# Side-chain replacements in a nanobody modelled against a repressor protein

Target, a repressor protein or one domain of it: MNGNKLQKLRKNNNLTQKQFCKIFKISQPTLSLWENEEREPDTKMLKQLANYFNVSIDYLLDNEESIKENELVKLERKLKKDDKERLIIILKTMFPNEYEETKKEQL

Starting nanobody, 124 residues: QVQLQESGGGLVQAGGSLRLSCTVSGRILNNNAMGWFRQAAGKGREFVAAMEWGIDTTYHTDSVKGRFTISKDSAKNTMYLQMNSLKPEDTAVYYCAHAKNGAGYDDPSYYANWGQGTQVTVSS

The predicted pose of the binder on its target:
């Protein structure tokens, strides 16, 4: 985890180390080790940090390029327009709940 | 602006239970905190319970630990306070409140948005 990013996120949210530790139920030595990159938080804690600060886990790990290497994104770039349209139809058929955002306005 | 509305208050006998709801209009961010406070007649507002919205952290004042449980339903944008084993000392107006983070979770002055309150009366 990028300790400098964690420190910046904490400071941008107006949290002292003591306040942060109270919120995340950790010790101040633990937080200092994370911000200095001498210890890594576990996966559960990474998920909580990412959710709390509204960032991706990849951002915290300096792994933004993994999103660009997603096989779905690569495939989308290689597909012709007609094939993209067919893929969209297939995805909507297989996962209808994920594509019904506009149906929230059913009145 | 976040707007808050409490419900579920009422009259209950000692040892009884009530569930308070706080419905929120507007968006609650994952780094925000939500809290329950109460004000008995002739007293200031006192902290009861609070929660971090986007993580599992909750807080309870000592006098309600084991009796009161704070929870949420994110889909309904609603916070709850389950109050069990109620005592006459729990009689108060209960308020829900919203803060930008949980750093001052037990301090009423840290919360910017408040509901109108709901009366809870526990008879002996």
């Amino acid at each position: 985890m990028n300790g400098n990013k964690l420190q910046k996120l904490r400071k941008n949210n107006n949290l002292t180390q003591k306040q942060f530790c109270k919120i995340f139920k950790i010790s101040q030595p633990t937080l200092s080790l994370w911000e200095n990159e001498e210890r890594e938080p576990d996966t559960k804690m990474l998920k909580q940090l990412a959710n709390y600060f509204n960032v991706s886990i990849d951002y915290l790990l300096d792994n933004e390029e993994s999103i660009k290497e997603n096989e779905l994104v690569k495939l989308e770039r290689k597909l012709k327009k007609d094939d993209k349209e067919r893929l969209i139809i297939i995805l909507k058929t297989m996962f209808p709940n994920e594509y019904e955002e506009t149906k929230k306005e059913q009145l | 602006q976040v707007q808050l509305q409490e419900s579920g208050g009422g009259l209950v006998q000692a040892g009884g239970s009530l569930r308070l709801s706080c419905t929120v209009s507007g968006r609650i961010l994952n780094n925000n905190a939500m809290g329950w406070f109460r004000q008995a007649a002739g007293k200031g507002r006192e902290f009861v319970a609070a929660m971090e919205w986007g993580i599992d952290t909750t807080y309870h004042t000592d006098s309600v630990k084991g009796r009161f449980t704070i929870s949420k339903d994110s889909a309904k944008n609603t916070m709850y306070l389950q109050m069990n084993s109620l005592k006459p000392e729990d009689t108060a107006v209960y308020y829900c409140a919203h803060a930008k983070n949980g750093a001052g979770y037990d301090d009423p002055s840290y919360y910017a948005n408040w509901g109108q309150g709901t009366q809870v009366t526990v008879s002996s």

The site was largely helical, with target Asn13, Asn14, Leu15, Gln19, Lys22, Ile23, Phe24 and Lys25 on one stretch and Lys44, Gln48, Asn51 and Tyr52 on another. Numbering is sequential along each chain, not by an antibody scheme.

All structures, and every gain, loss or lack of change in affinity, were computed rather than measured. Each trial made replacements in the nanobody and was compared with the best design so far, the incumbent.

## Trial 1: N101F and Y105F

With these CDR3 replacements, the nanobody was predicted to bind far more weakly. Asn101 had grazed target Asn13, Leu15 and Tyr52, while Tyr105 had rested against target Lys22. The variant could not be placed reliably, leaving the loss unexplained.

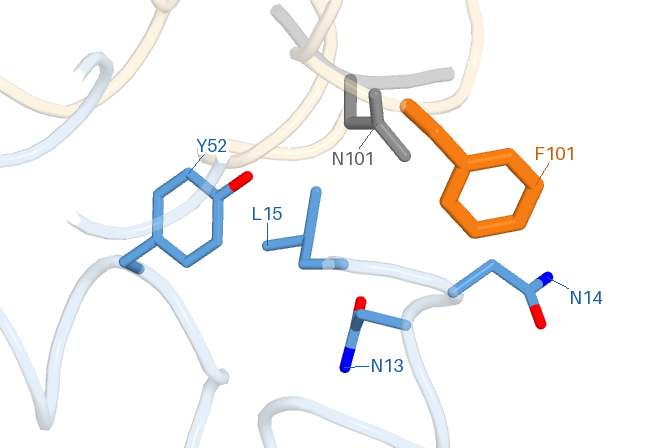
N101F overlaid on the earlier pose near target Asn13, Leu15 and Tyr52, with the old side chain gray, the new one orange and target residues blue. Dashes in these pictures mark polar contacts in a single prediction; only those that persist from model to model count as bonds in the text.

## Trial 2: E52I, G104N and Y110G

This combination was expected to enhance affinity greatly and became the incumbent. In CDR2, Glu52 had lain against target Ile23, whereas Ile52 met target Tyr52. Removing a carboxylate from these nonpolar surroundings plausibly helped. Binder Tyr59 took over from Thr57 in hydrogen-bonding to the target's Ile23 backbone. In CDR3, Asn104 only brushed target Gln19, and position 110 made no lasting contact before or after.

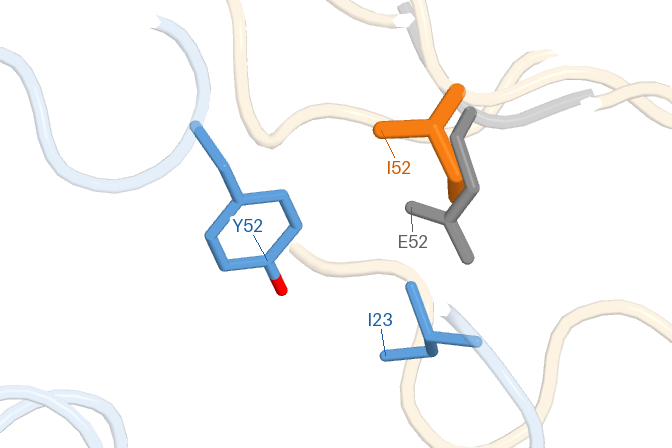
E52I beside target Ile23 and Tyr52.

## Trial 3: G102S and Y105F

The variant was predicted to bind more tightly, and both replacements were kept. Ser102 hydrogen-bonded to target Tyr52, which glycine had scarcely reached. Phe105, lacking the tyrosine hydroxyl, retained target Lys22 and added the nonpolar Ile23. Either gain could have contributed.

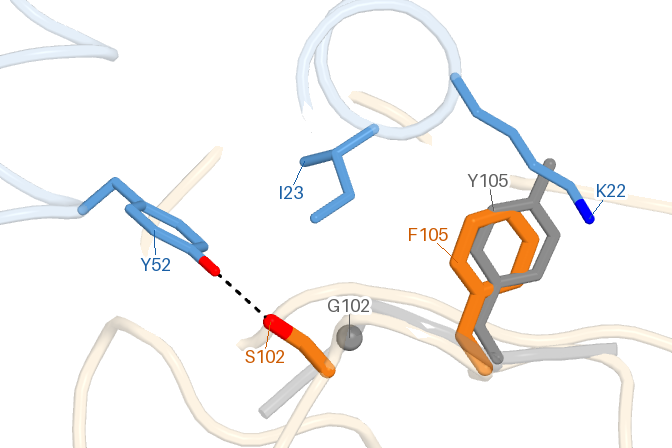
Y105F and G102S with target Lys22, Ile23 and Tyr52.

## Trial 4: I55L, F105S and D106N

Together these were expected to reduce affinity sharply. In CDR2, Leu55 preserved isoleucine's contacts with target Phe24, Gln48 and Tyr52, so CDR3 was the likelier cause. Ser105 gave up the ring's packing against target Lys22 and Ile23, and neutral Asn106 lost the salt bridge that Asp106 had made to that lysine.

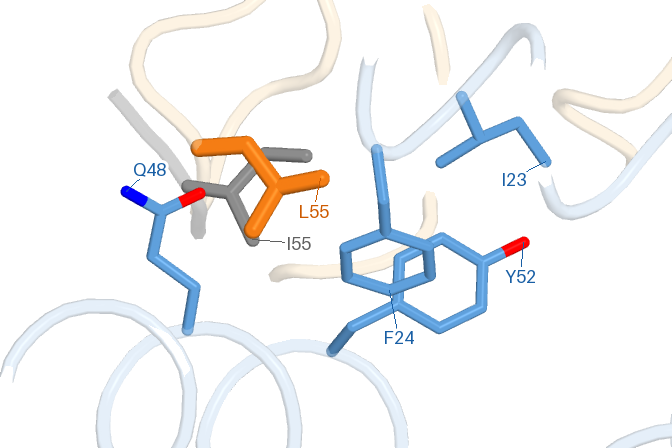
I55L among target Ile23, Phe24, Gln48 and Tyr52.

## Trial 5: L29Y, N101F and A103G

Predicted to bind better, this design became the incumbent. Phe101 settled against target Asn14 and Leu15, where asparagine had no longer held a contact. Gly103 relinquished alanine's packing against target Gln19, and binder Asn104 gained a hydrogen bond to that glutamine, perhaps because the loop had more freedom. Position 29 in CDR1 stayed clear of the target. Both replacements from trial 1 were now present, suggesting that their effect depended on the surrounding sequence.

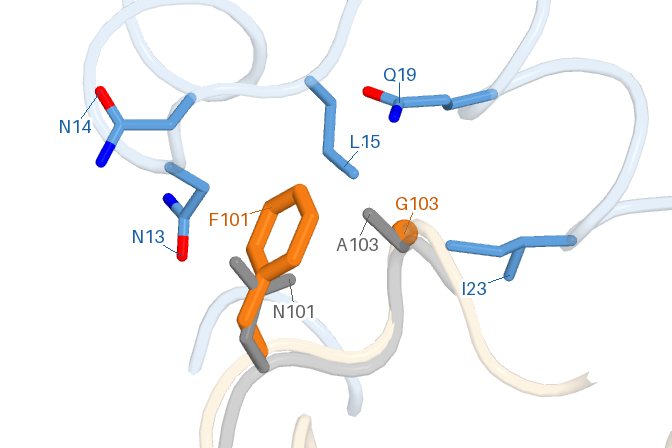
A103G and N101F with target Asn14, Leu15, Gln19 and Ile23.

## Trial 6: F101I, G103S and F105Y

Much weaker binding was predicted. Ile101 lost the phenyl ring's contacts with target Asn14 and Leu15, and Tyr105 kept target Lys22 but not Ile23. Ser103 pressed against target Gln19, while the hydrogen bonds from binder Asn104 to Gln19 and binder Asn31 to target Asn13 disappeared.

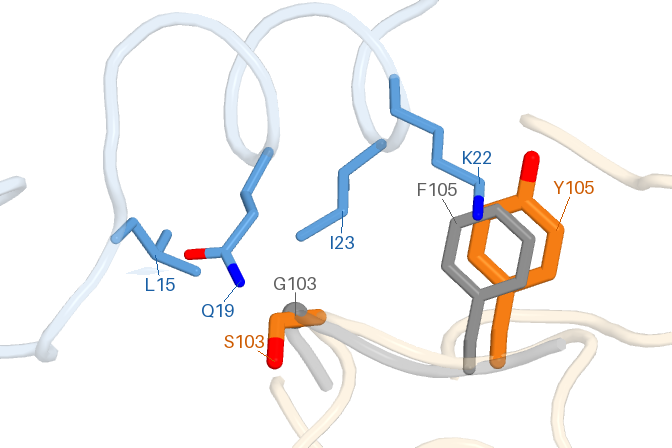
G103S and F105Y with target Leu15, Gln19, Lys22 and Ile23.

## Trial 7: T58Q and G103S

The pair was expected to reduce affinity. Gln58 in CDR2 kept threonine's hydrogen bond to target Lys25, which used the binder's backbone. Ser103 again met target Gln19 as Asn104 lost its bond there, and Phe101 left target Asn14 and Leu15. A side chain at 103 may have displaced its neighbours.

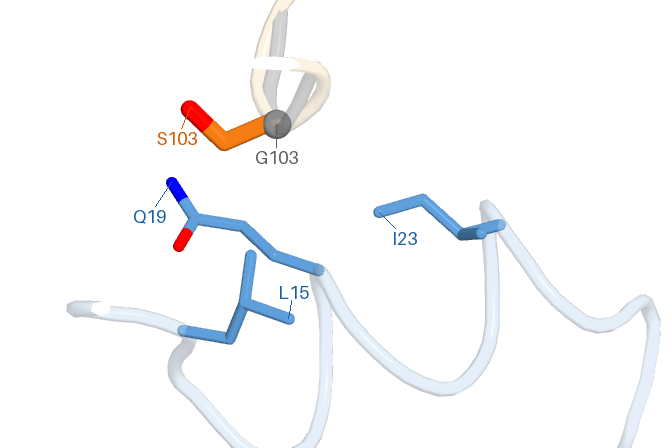
G103S near target Leu15, Gln19 and Ile23, with the old binder overlaid on the new pose.

## Trial 8: N31I and F105L

This variant was predicted to bind far worse, and no dependable pose emerged. In CDR1, isoleucine could not supply Asn31's side-chain hydrogen bond to target Asn13. Leucine also removed the flat ring that had covered target Lys22 and Ile23. Either change might have mattered.

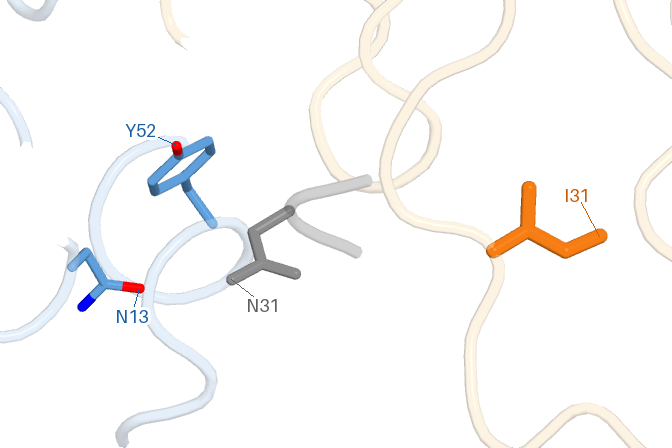
N31I overlaid on the earlier pose beside target Asn13 and Tyr52.

## Trial 9: I52Y and D56E

These CDR2 replacements were expected to reduce affinity greatly. The binder's new tyrosine touched target Ile23 as well as target Tyr52, but binder Ser102 and Asn104 lost their hydrogen bonds, possibly through crowding. Glu56 retained the backbone hydrogen bond to target Gln48 without aspartate's packing against it.

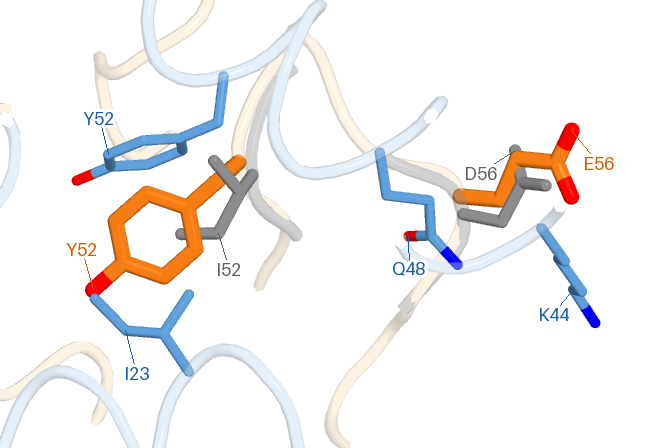
D56E and I52Y with target Ile23, Lys44, Gln48 and Tyr52.

## Trial 10: I55V, S102T and F105Y

The design was predicted to bind more weakly. Val55, a carbon shorter than isoleucine, still reached target Tyr52 but lost Phe24 and Gln48. Thr102 kept serine's hydrogen bond and Tyr105 kept phenylalanine's partners, making the poorer filling at 55 the most evident explanation.

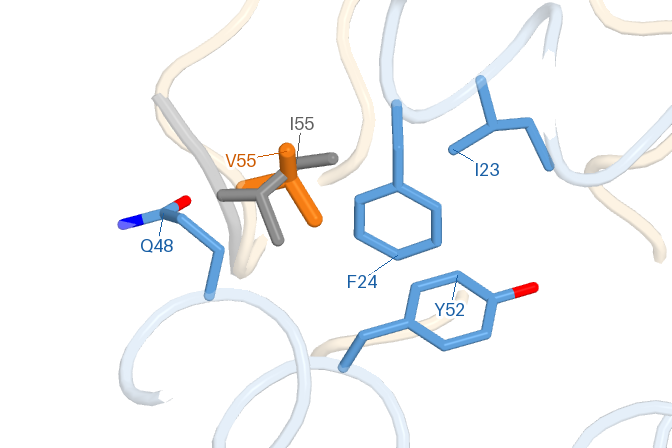
I55V among target Ile23, Phe24, Gln48 and Tyr52.

## Trial 11: I52R, G103T and D106G

A large reduction in affinity was expected, and the complex could not be modelled with confidence. Arginine brought charge to a position that had packed against target Tyr52, threonine added bulk at 103, and glycine removed the salt-bridge partner of target Lys22. Their effects could not be separated.

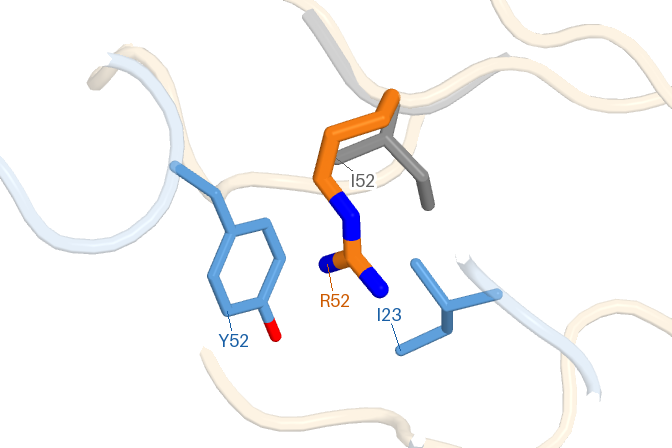
I52R overlaid on the earlier pose beside target Ile23 and Tyr52.

## Trial 12: N32D, D56G and G103A

The nanobody was predicted to bind much more weakly. Position 32 in CDR1 had no steady contact in either form. Gly56 lost both the packing and the backbone hydrogen bond to target Gln48, perhaps through added flexibility. Ala103, like serine, met target Gln19, and the hydrogen bonds of binder Asn104 and Asn31 vanished.

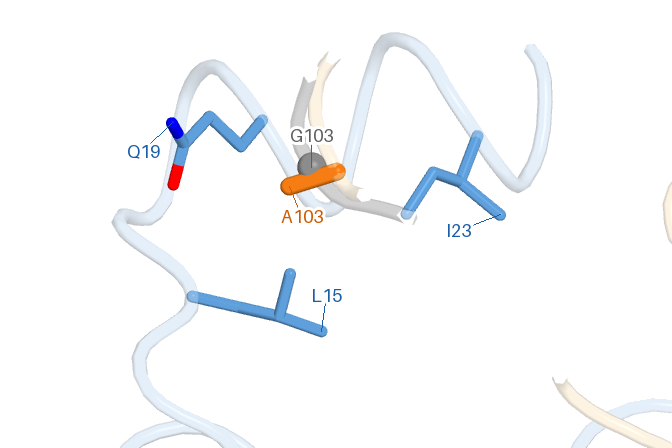
G103A with target Leu15, Gln19 and Ile23.

## Trial 13: S102G, N104Y and F105L

This set was predicted to bind worse. Gly102 had no hydroxyl for target Tyr52, Tyr104 failed to reproduce the amide's bond to target Gln19, and Leu105 merely skimmed target Lys22. New hydrogen bonds from binder Thr57 and Tyr59 to the target backbone apparently did not compensate.

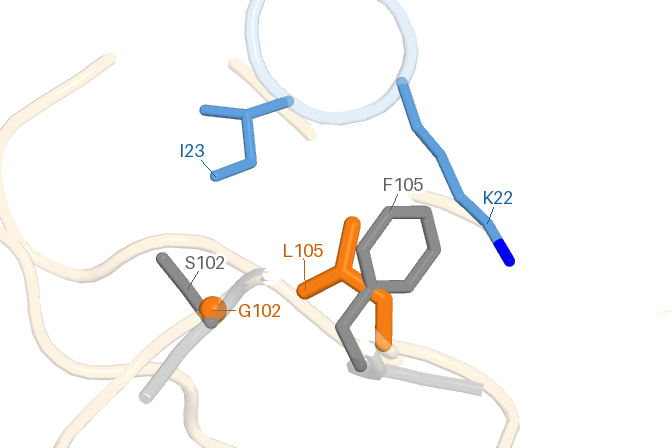
F105L and S102G with target Lys22 and Ile23, the old binder overlaid on the new pose.

## Trial 14: T57I and F101A

Affinity was expected to remain about the same, and the incumbent stayed. In CDR2, Ile57 kept threonine's contact with target Lys25 and added Phe24, while Ala101 lost target Asn14 and Leu15. The gain may have offset the loss, or neither may have mattered much.

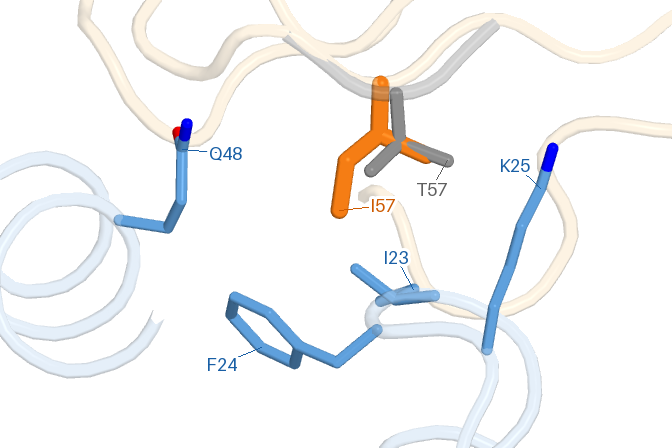
T57I with target Ile23, Phe24, Lys25 and Gln48.

## Trial 15: I55D and F101I

Far worse binding was predicted, with no trustworthy pose. In the incumbent's arrangement, Asp55 would have put a carboxylate against target Phe24 and Tyr52, probably at a high cost in desolvation. Since the ring at 101 had just been removed without net harm, position 55 was the stronger suspect.

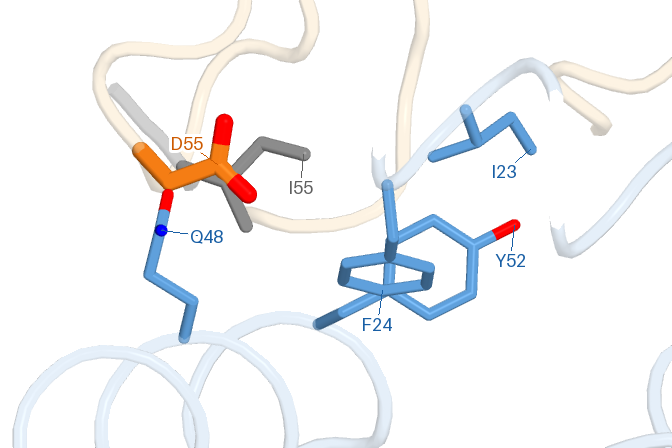
I55D overlaid on the earlier pose among target Phe24, Gln48 and Tyr52.

## Trial 16: N30R and G54T

These replacements were expected to reduce affinity substantially. In CDR1, Asn30 had hydrogen-bonded to the backbone of target Asn51, but the longer arginine bonded to target Asn54 instead. Binder Thr54 made only glancing contact with target Asn51 and Tyr52. CDR2 seemed to shift, as Ile55 lost target Phe24 and Asp56 lost its bond to target Gln48.

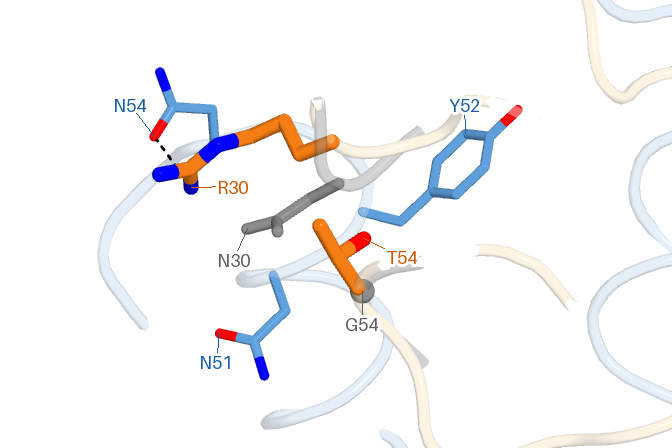
N30R and G54T with target Asn51, Tyr52 and Asn54.

## Trial 17: T57L, G103Y and F105H

The variant was predicted to bind far more weakly. Leu57 added target Phe24, and Tyr103 spread over target Leu15, Gln19 and Ile23. However, the more polar His105 and binder Tyr59 both lost their packing against that isoleucine, Ile55 lost target Phe24, and Asn31 lost its hydrogen bond. The added bulk appeared to come at the expense of established contacts.

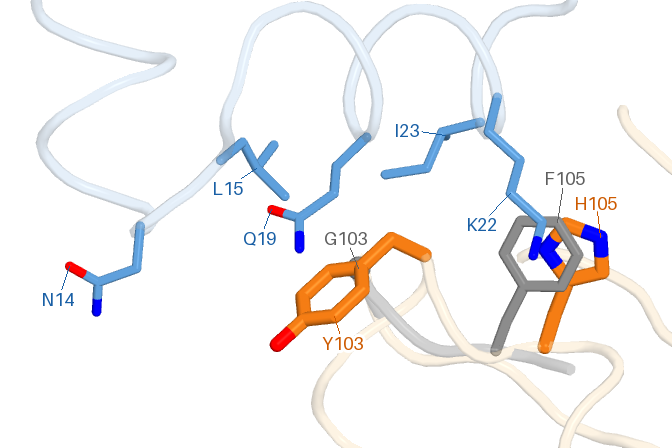
G103Y and F105H with target Leu15, Gln19, Lys22 and Ile23.

## Trial 18: N31S, Y59L and F105V

The combination was expected to reduce affinity. Ser31 still touched target Tyr52 but made no bond to Asn13. Leu59 lost tyrosine's hydrogen bond to the target's Ile23 backbone and its packing against Ile23 and Lys25, while Val105 lost steady contact altogether. Binder Ile52 and Thr57 picked up target Ile23, perhaps cushioning the loss.

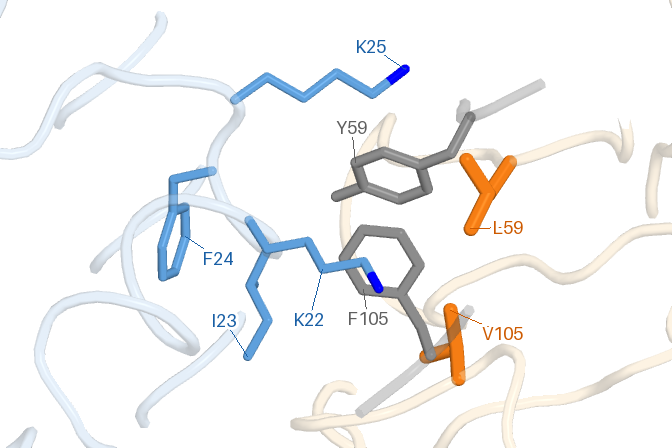
Y59L and F105V with target Lys22, Ile23, Phe24 and Lys25.

## Trial 19: N31T and F105M

This pair was predicted to bind much worse. Met105 retained both of phenylalanine's partners, and Thr31 stayed against target Tyr52 but lost the hydrogen bond to target Asn13. That bond was the visible casualty, although the contacts did not fully explain so large a decline.

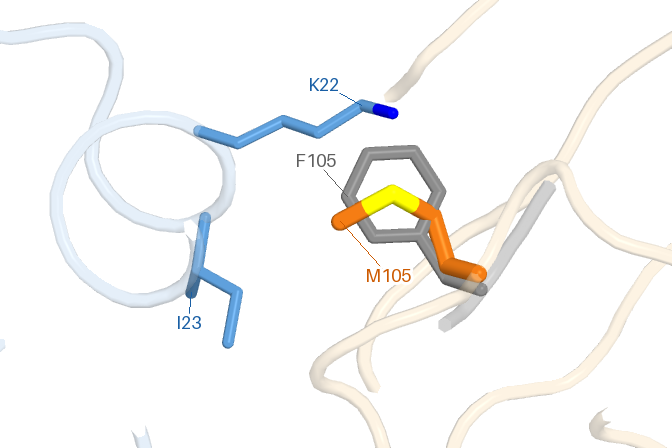
F105M beside target Lys22 and Ile23.

## The resulting design

The best design overall came from trial 5 and was predicted to bind far more tightly than the starting nanobody, with a confidently modelled interface. It carried L29Y, E52I, N101F, G102S, A103G, G104N, Y105F and Y110G.

Final sequence: QVQLQESGGGLVQAGGSLRLSCTVSGRIYNNNAMGWFRQAAGKGREFVAAMIWGIDTTYHTDSVKGRFTISKDSAKNTMYLQMNSLKPEDTAVYYCAHAKFSGNFDDPSGYANWGQGTQVTVSS

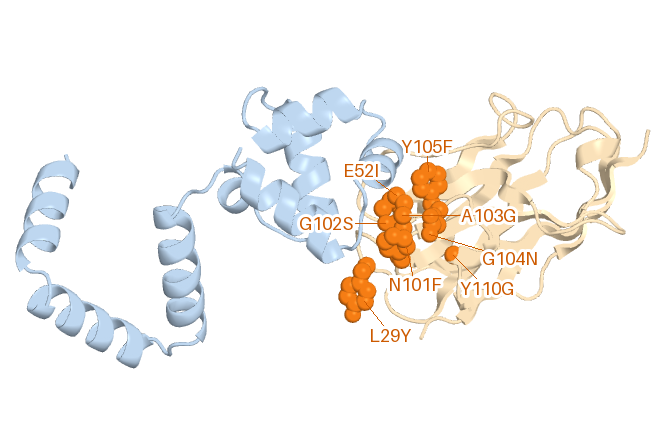
The whole final complex, with the target pale blue, the binder pale orange and side chains that differ from the start as orange spheres.

## What this target wants from a binder

No replacement was tested alone, so these preferences were inferred from combinations. The predictions favored nonpolar packing around target Ile23, Phe24 and Tyr52, supplied by isoleucine at binder positions 52 and 55 and phenylalanine at 105. Binder Tyr59 added both packing and a hydrogen bond at target Ile23. Phe101 covered target Asn14 and Leu15, though it could be traded for a larger nonpolar residue at 57.

Around this core, the models favored short polar side chains on the binder: Asn30 for target Asn51, Asn31 for Asn13, Asp56 for Gln48, Ser102 for Tyr52, Asn104 for Gln19 and Asp106 for the charge of Lys22. Glycine was preferred at 103, probably because it left room for neighbouring contacts.

The predictions argued against charge at binder positions 52 and 55, a shorter side chain at 55, added bulk at 103, and loss of the amide at 31, the phenyl ring at 105 or the acid at 106.